Nanobody substitutions against a RelE/ParE family toxin

The surface covered by this nanobody was mostly one helix of the target, together with nearby strand and loop residues. It offered a hydrophobic patch, with polar and charged side chains clustered near the start of the helix. The target was a type II toxin-antitoxin system RelE/ParE family toxin from Legionellales.

Target sequence: MKIIKTKHFDKWAIKNRVSDESLNIAAKEIAIEIYEANYGGGVIKKRVANKGRGKSGSTRSIVAFKKGKHCFFVFGFEKNAKSDISSNEEKAFKIVAKSLLAYSDVEIDKLIEEGALVGVENE

Starting nanobody sequence: EVQLVESGGGLVQPGRSLTLSCAASGSISSIDNAGWYRQAPGKQRELVAAIILGILHYADSVKGRFTISRDNAKNSIYLQMNSLRPEDTALYYCARRLEGSDEDIYWGQGTQVTVSS

Backbone model:
């Protein structure tokens, strides 16, 4: 199982100090069905730890995942800024998840080379 | 105020190509949540191609023939339509969603594409 970020998530994660280590932990937990919500269509809400000055912050990630596939981090938000995704966002994330989860390994590697996707270091 | 202006439609013969464009004015913060829809007479509006969080998506009926693209500097999206077929005849709409406002989907007036001998 590869752990992958969209380009948009990667930019958000850097800005919000969400490390690849935190994403690895979250992905392993998702694989054993530990998450905050399942919207269907492979779209999952997962709490991901971030590093901040002083007290740890709390972020949420929208993840495209199905067992036997790869894990894609698609969208991130802080709980204080956004309580949950809307129904229109949920529909959009389901479309994105359908595309991402249908990619072959060759297609994923090409998208990583092009910079549309970013691999998460496995640790 | 947000305005979407579509252009590039027309009457073409089967097998030919068209390029649709959609320029936005006003406070649209991103073109990563935008798409092309179409509606033929008597049919439901359907998604043709979309950019969602930078990820491209195509309807099965247009895969390999149509390409969605964008130009951030011009705040524009495009639909390159190759190998046009009569069944591609429809009113084509640009749709864009304001970042941070997931309930507000903005639609253009539509541009007609007619593929006929």
């Amino acid at each position: 199982m590869k752990i992958i970020k969209t380009k948009h998530f990667d930019k958000w994660a850097i800005k919000n100090r969400v490390s690849d280590e935190s994403l690895n932990i979250a992905a392993k937990e998702i694989a054993i069905e530990i998450y905050e919500a399942n919207y269907g269509g492979g779209v999952i809400k997962k709490r991901v730890a971030n590093k901040g000055r002083g007290k740890s912050g709390s972020t949420r990630s929208i993840v495209a995942f199905k067992k036997g596939k790869h894990c894609f981090f698609v969208f991130g938000f802080e709980k204080n800024a956004k309580s949950d995704i809307s129904s229109n966002e949920e529909k959009a994330f389901k479309i994105v998840a359908k595309s991402l989860l249908a990619y072959s390994d060759v297609e994923i590697d090409k998208l990583i080379e092009e910079g549309a996707l970013v691999g998460v270091e496995n640790e | 105020e947000v305005q979407l202006v579509e252009s590039g439609g027309g009457l073409v013969q089967p097998g030919r190509s068209l390029t649709l464009s959609c320029a936005a004015s006003g406070s649209i913060s991103s073109i990563d949540n935008a798409g092309w829809y179409r509606q033929a007479p008597g049919k439901q509006r359907e998604l043709v191609a979309a950019i969602i969080l930078g990820i491209l998506h195509y309807a099965d009926s247009v895969k390999g023939r149509f390409t969605i693209s964008r130009d951030n500097a011009k705040n524009s999206i495009y639909l390159q339509m190759n190998s046009l077929r009569p069944e591609d005849t429809a009113l084509y709409y640009c749709a864009r969603r304001l970042e941070g406002s997931d309930e507000d989907i903005y639609w253009g007036q539509g541009t007609q594409v007619t593929v006929s001998s």

Numbering runs sequentially along each chain and follows no antibody scheme. Every structure and outcome here reflects a computed picture of the interface, and none was measured at the bench.

At the start, the binder's CDR2 residues I52, L53, I55 and H57 covered the hydrophobic patch, while D102 and E103 in CDR3 hydrogen-bonded to target S86 and N88, respectively. Each trial altered the best design so far, called the working design, and was compared with it.

Trial 1, I52L in CDR2, was predicted to be neutral. Leucine lay against target I95 and V96 just as isoleucine had, suggesting that either aliphatic shape suited this part of the helix. The working design kept I52.

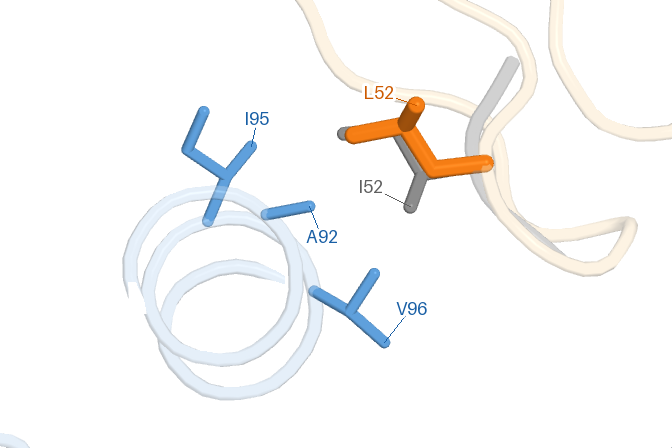
I52L is shown with the old side chain in gray, the new one in orange, and target A92, I95 and V96 in blue. Only one of the repeated predictions is pictured each time, with dashes for its possible hydrogen bonds; the text goes by what most predictions agree on, which may be fewer bonds.

Trial 2 paired R97W with E103M in CDR3 and underperformed in silico. Binder R97 had had no consistent partner, whereas E103 had hydrogen-bonded to target N88. The variant could not be placed reliably on the target, so its contacts were unknown, and neither substitution could be blamed separately.

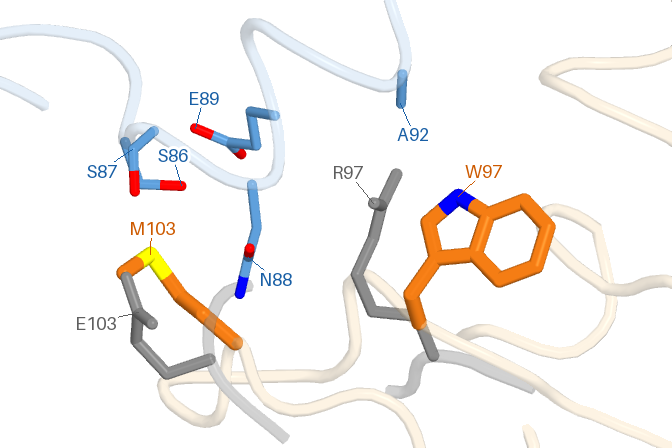
R97W and E103M are laid onto the earlier design's pose, near target S86, S87, N88, E89 and A92.

In trial 3, E99I in CDR3 was predicted to boost binding greatly. The glutamate had made no lasting contact, but isoleucine nestled against target F75, E89 and F93. A hydrocarbon side chain probably suited those aromatic rings, and the acidic E89 beside them, far better than a negative charge did. Elsewhere, binder framework residue L47 met target I95 and the binder's G100 backbone hydrogen-bonded to target E89, while binder D102 lost its bond to target S86. E99I entered the working design.

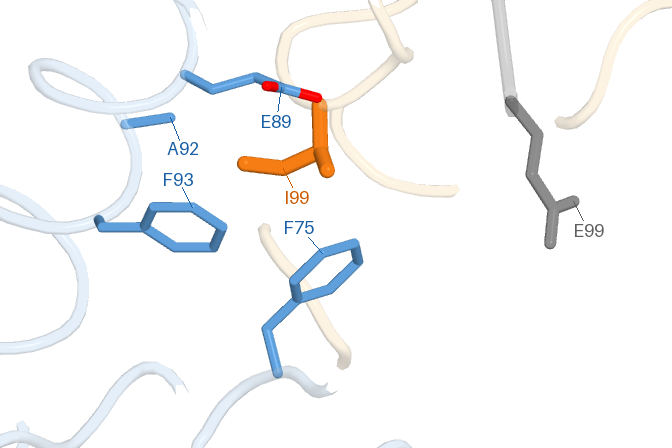
E99I appears with target F75, E89, A92 and F93, the old binder laid onto the new pose.

Trial 4 made I99N at the same position and was predicted to be strongly deleterious. Asparagine kept none of isoleucine's packing with target F75, E89 and F93, and a new contact between binder D102 and target N88 did not compensate. Since an uncharged amide also fared poorly, isoleucine's advantage probably came from hydrophobic packing and went beyond removing a charge.

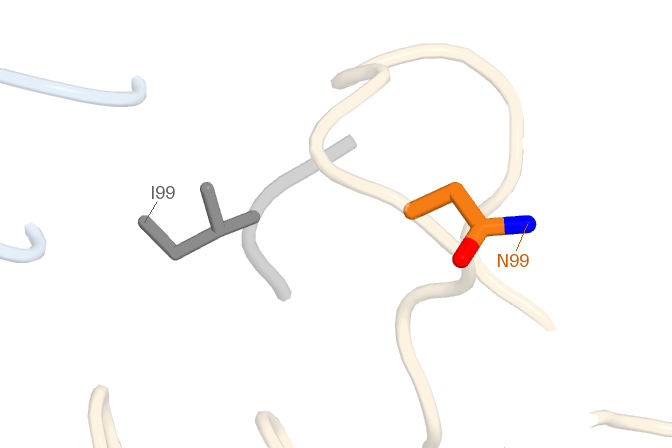
I99N is shown with the old binder laid onto the new pose and no target residue near enough to draw.

Trial 5 combined S29A in CDR1 with R97I in CDR3, and the pair was predicted to stabilize the complex. Binder position 29 made no regular contact with either side chain, and I97 only grazed target A92, where arginine had found no partner. Binder H57 also gained packing with target K98, and binder D104 a hydrogen bond to target N88. The benefit may have been indirect and could not be assigned to either substitution. Both were carried forward.

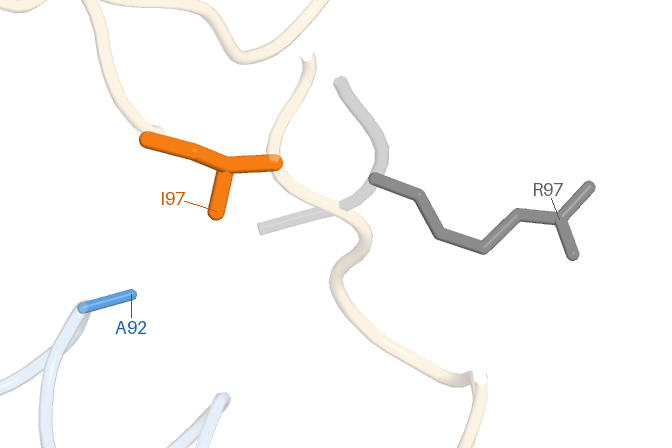
R97I is shown beside target A92.

Trial 6, H57L in CDR2, was predicted to diminish binding sharply. Histidine had rested against target I95 and K98 and hydrogen-bonded to S99, whereas leucine reached only I95 and V96. Its neighbors suffered too, as binder I52 parted from target I95 and binder I55 from target V96. Exchanging a flat ring for a branched chain may have disturbed the seating of the loop.

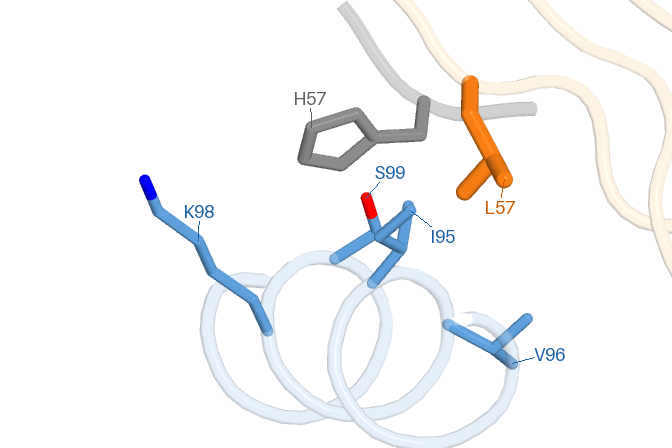
H57L is shown with target I95, V96, K98 and S99.

The CDR3 substitution D104I underperformed in silico in trial 7. Aspartate had hydrogen-bonded to target N88, while isoleucine found nothing to settle against. The binder's S101 backbone also lost a hydrogen bond to target E89. One plausible cost was leaving a hydrophobic group without a partner near the polar end of the site.

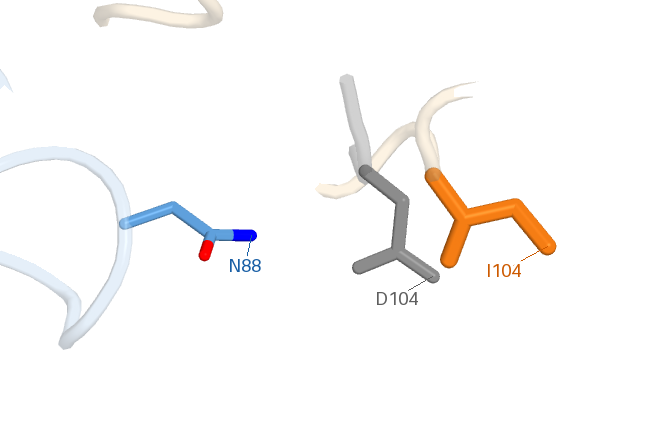
D104I appears alongside target N88.

In trial 8, L53F in CDR2 was predicted to be deleterious. Leucine had contacted target H8, V74 and F93, and phenylalanine kept these and added F75. However, binder I55 exchanged target T6 for Y103, and the bond from the binder's S101 backbone to target E89 disappeared. The larger ring may have displaced its surroundings, a reminder that touching more residues need not mean fitting better.

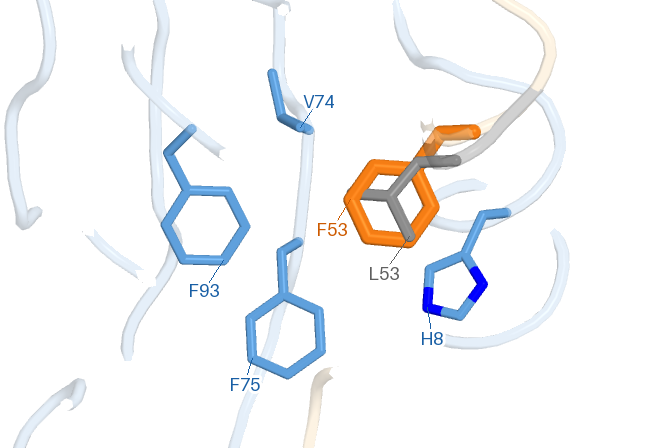
L53F is shown among target H8, V74, F75 and F93.

Trial 9, A29V in CDR1, left predicted binding essentially unchanged. Neither side chain engaged the target, and A29 stayed. The hydrogen bonds from binder S101 to target E89 and from binder D104 to target N88 both vanished without evident cost, so their loss alone was unlikely to explain trial 7.

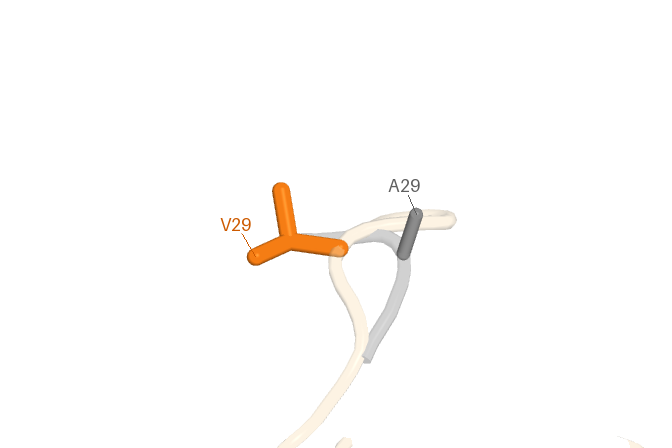
A29V is shown with no target residue close enough to draw.

With H57V in CDR2, trial 10 was predicted to destabilize the complex. Valine retained target I95 but gave up K98 and the hydrogen bond to S99, and binder I99 lost contact with target E89. Valine was probably too short to span the surface that histidine had covered.

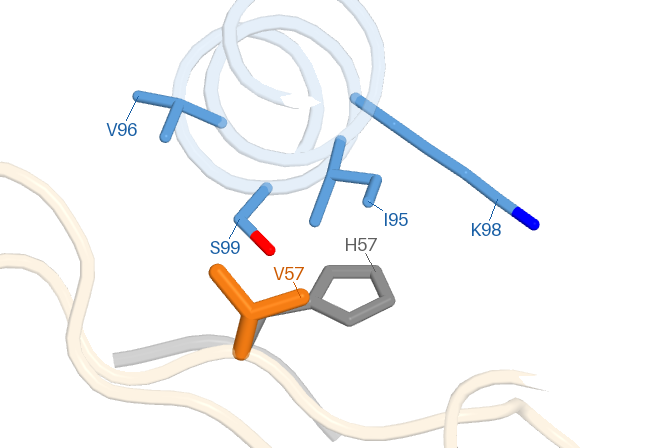
H57V is drawn with target I95, V96, K98 and S99.

Trial 11, H57F, performed on a par with the working design in silico. Phenylalanine preserved the packing against target I95 and K98, although it could not hydrogen-bond to S99. This suggested that a flat ring mattered more here than the polar bond. The working design retained histidine.

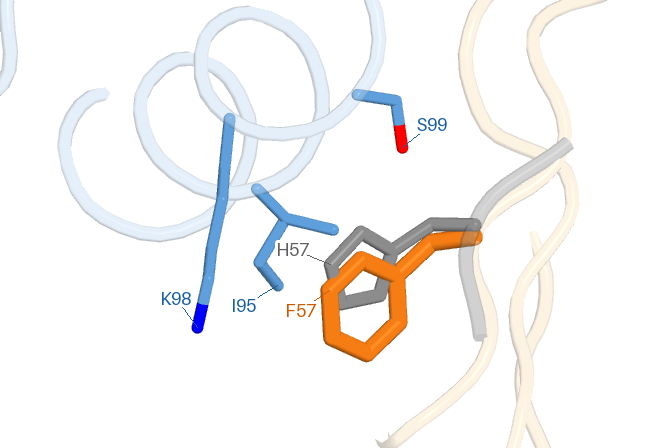
H57F is shown next to target I95, K98 and S99.

In trial 12, H57Q was predicted to diminish binding. Like valine, glutamine held only target I95, and binder I99 again lost target E89. Polarity thus seemed no substitute for a ring. Of the side chains tried at binder position 57, only the aromatic ones reached target K98, whose long hydrocarbon stem can pack against a ring face.

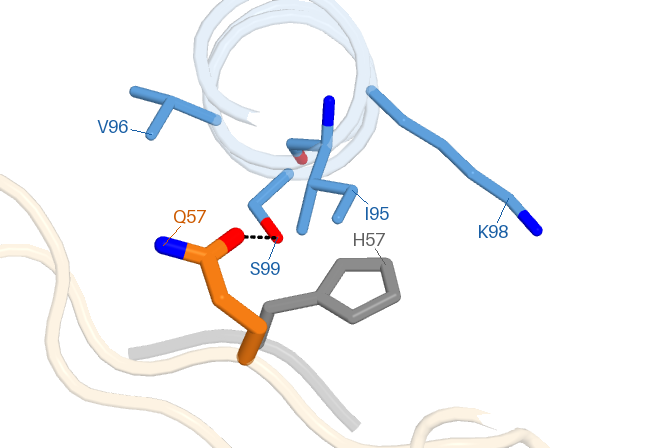
H57Q appears with target I95, V96, K98 and S99.

Trial 13 joined L53H and H57V in CDR2 and underperformed severely in silico. The original residues had contacted target H8, V74 and F93 from position 53, and target I95, K98 and S99 from position 57, but the variant yielded no trustworthy arrangement. Because H57V alone had cost less, L53H probably added to the damage, perhaps by bringing a polar ring to a largely hydrophobic spot.

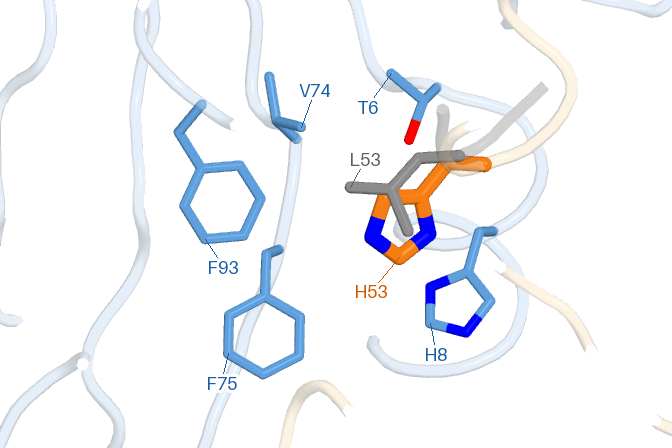
L53H is shown with target T6, H8, V74, F75 and F93.

Trial 14, L56E in CDR2 with D104L in CDR3, was predicted to be deleterious. Binder position 56 kept its hydrogen bond to target S99, which ran through the backbone and needed no particular side chain. Binder L104 lost aspartate's bond to target N88, binder S101 released target E89, and binder E103 gained contact with target S86. The resemblance to D104I pointed toward position 104, although L56E was never tested alone.

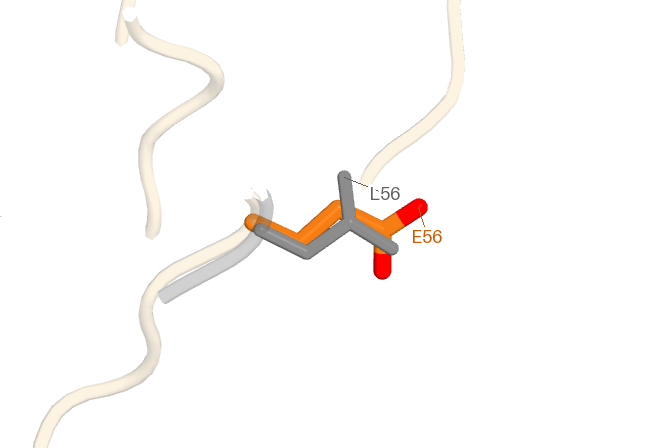
L56E is shown with no target residue within drawing range.

In trial 15, L98G in CDR3 was predicted to be beneficial. Leucine and glycine each merely brushed target E89, and the contact changes lay elsewhere in the loop. Binder E103 gained a salt bridge to target K82 and packing with S86, while binder I99 traded target E89 for A92. Binder S101 and D104 lost their hydrogen bonds to the target. Glycine allows backbone angles that other residues resist, so it may have let CDR3 settle more favorably. L98G joined the working design.

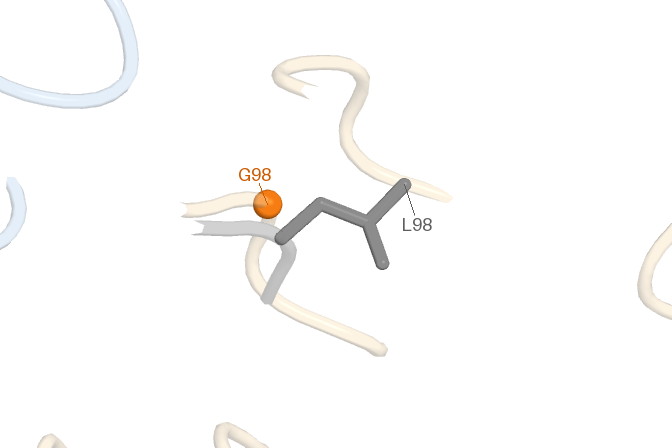
L98G appears with no target residue near enough to include.

Trial 16 introduced I55L in CDR2 and was predicted to be neutral. Isoleucine had touched target T6, V96 and L100, whereas leucine touched L100, L111 and L117. Binder H57 gained packing with target V96 and S99, but the binder's L56 backbone lost its bond to S99. Gains and losses apparently balanced, and I55 remained.

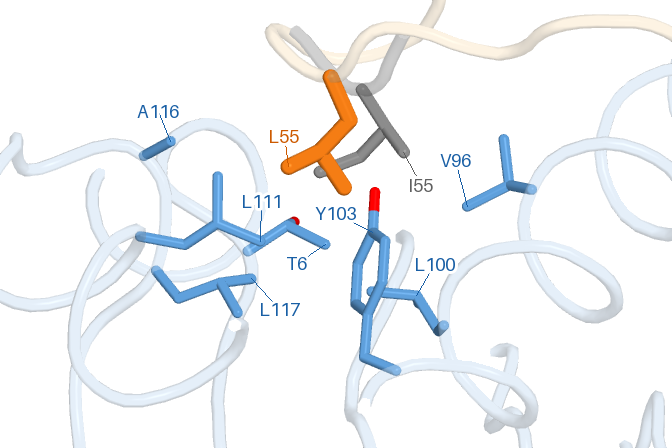
I55L is shown among target T6, V96, L100, Y103, L111, A116 and L117.

Trial 17 combined I52L in CDR2 with G98I in CDR3 and was predicted to destabilize the complex. Binder position 52 still lay against target A92, I95 and V96, and position 98 still skimmed target E89. Yet binder E103 lost its salt bridge to target K82, its packing with S86 and its backbone hydrogen bond to N88. Since I52L had been neutral in an earlier background, losing glycine's flexibility was the likelier cause.

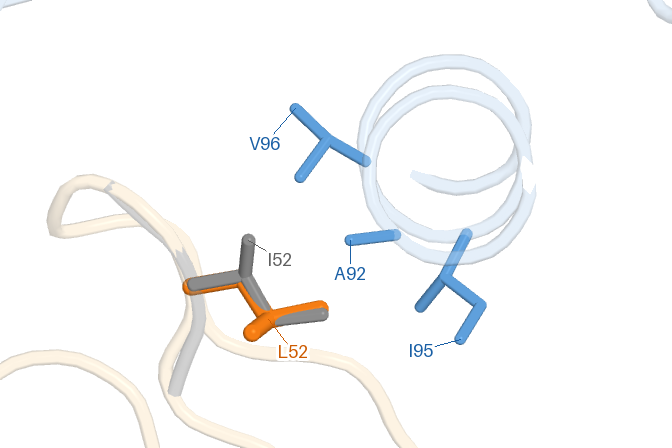
I52L is drawn beside target A92, I95 and V96.

The best design overall came from trial 15 and carried S29A, R97I, L98G and E99I. It far outperformed the starting nanobody in silico, and its interface was predicted with confidence.

Final nanobody sequence: EVQLVESGGGLVQPGRSLTLSCAASGSIASIDNAGWYRQAPGKQRELVAAIILGILHYADSVKGRFTISRDNAKNSIYLQMNSLRPEDTALYYCARIGIGSDEDIYWGQGTQVTVSS

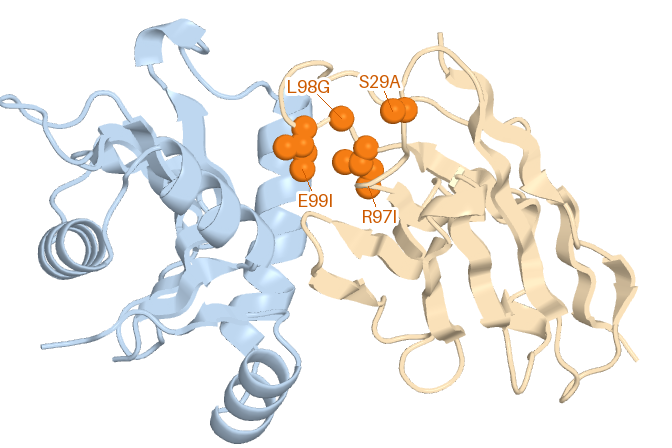
The final complex is shown with the target in pale blue, the binder in pale orange, and the side chains that differ from the start as orange spheres.

Against this target, the predictions favored a hydrophobic core shared between CDR2 and CDR3. Binder position 99 did best as isoleucine against target F75, A92 and F93, position 53 as leucine against target H8, V74, F75 and F93, and position 57 as histidine or phenylalanine across target I95 and K98. Binder positions 52 and 55 accepted either isoleucine or leucine. At the polar edge, the predictions favored glycine at binder position 98, with E103 reaching target K82 and aspartate retained at 104. They argued against polar side chains at 99, aromatic rings at 53, nonaromatic replacements at 57, and bulky aliphatic residues at 98 or 104.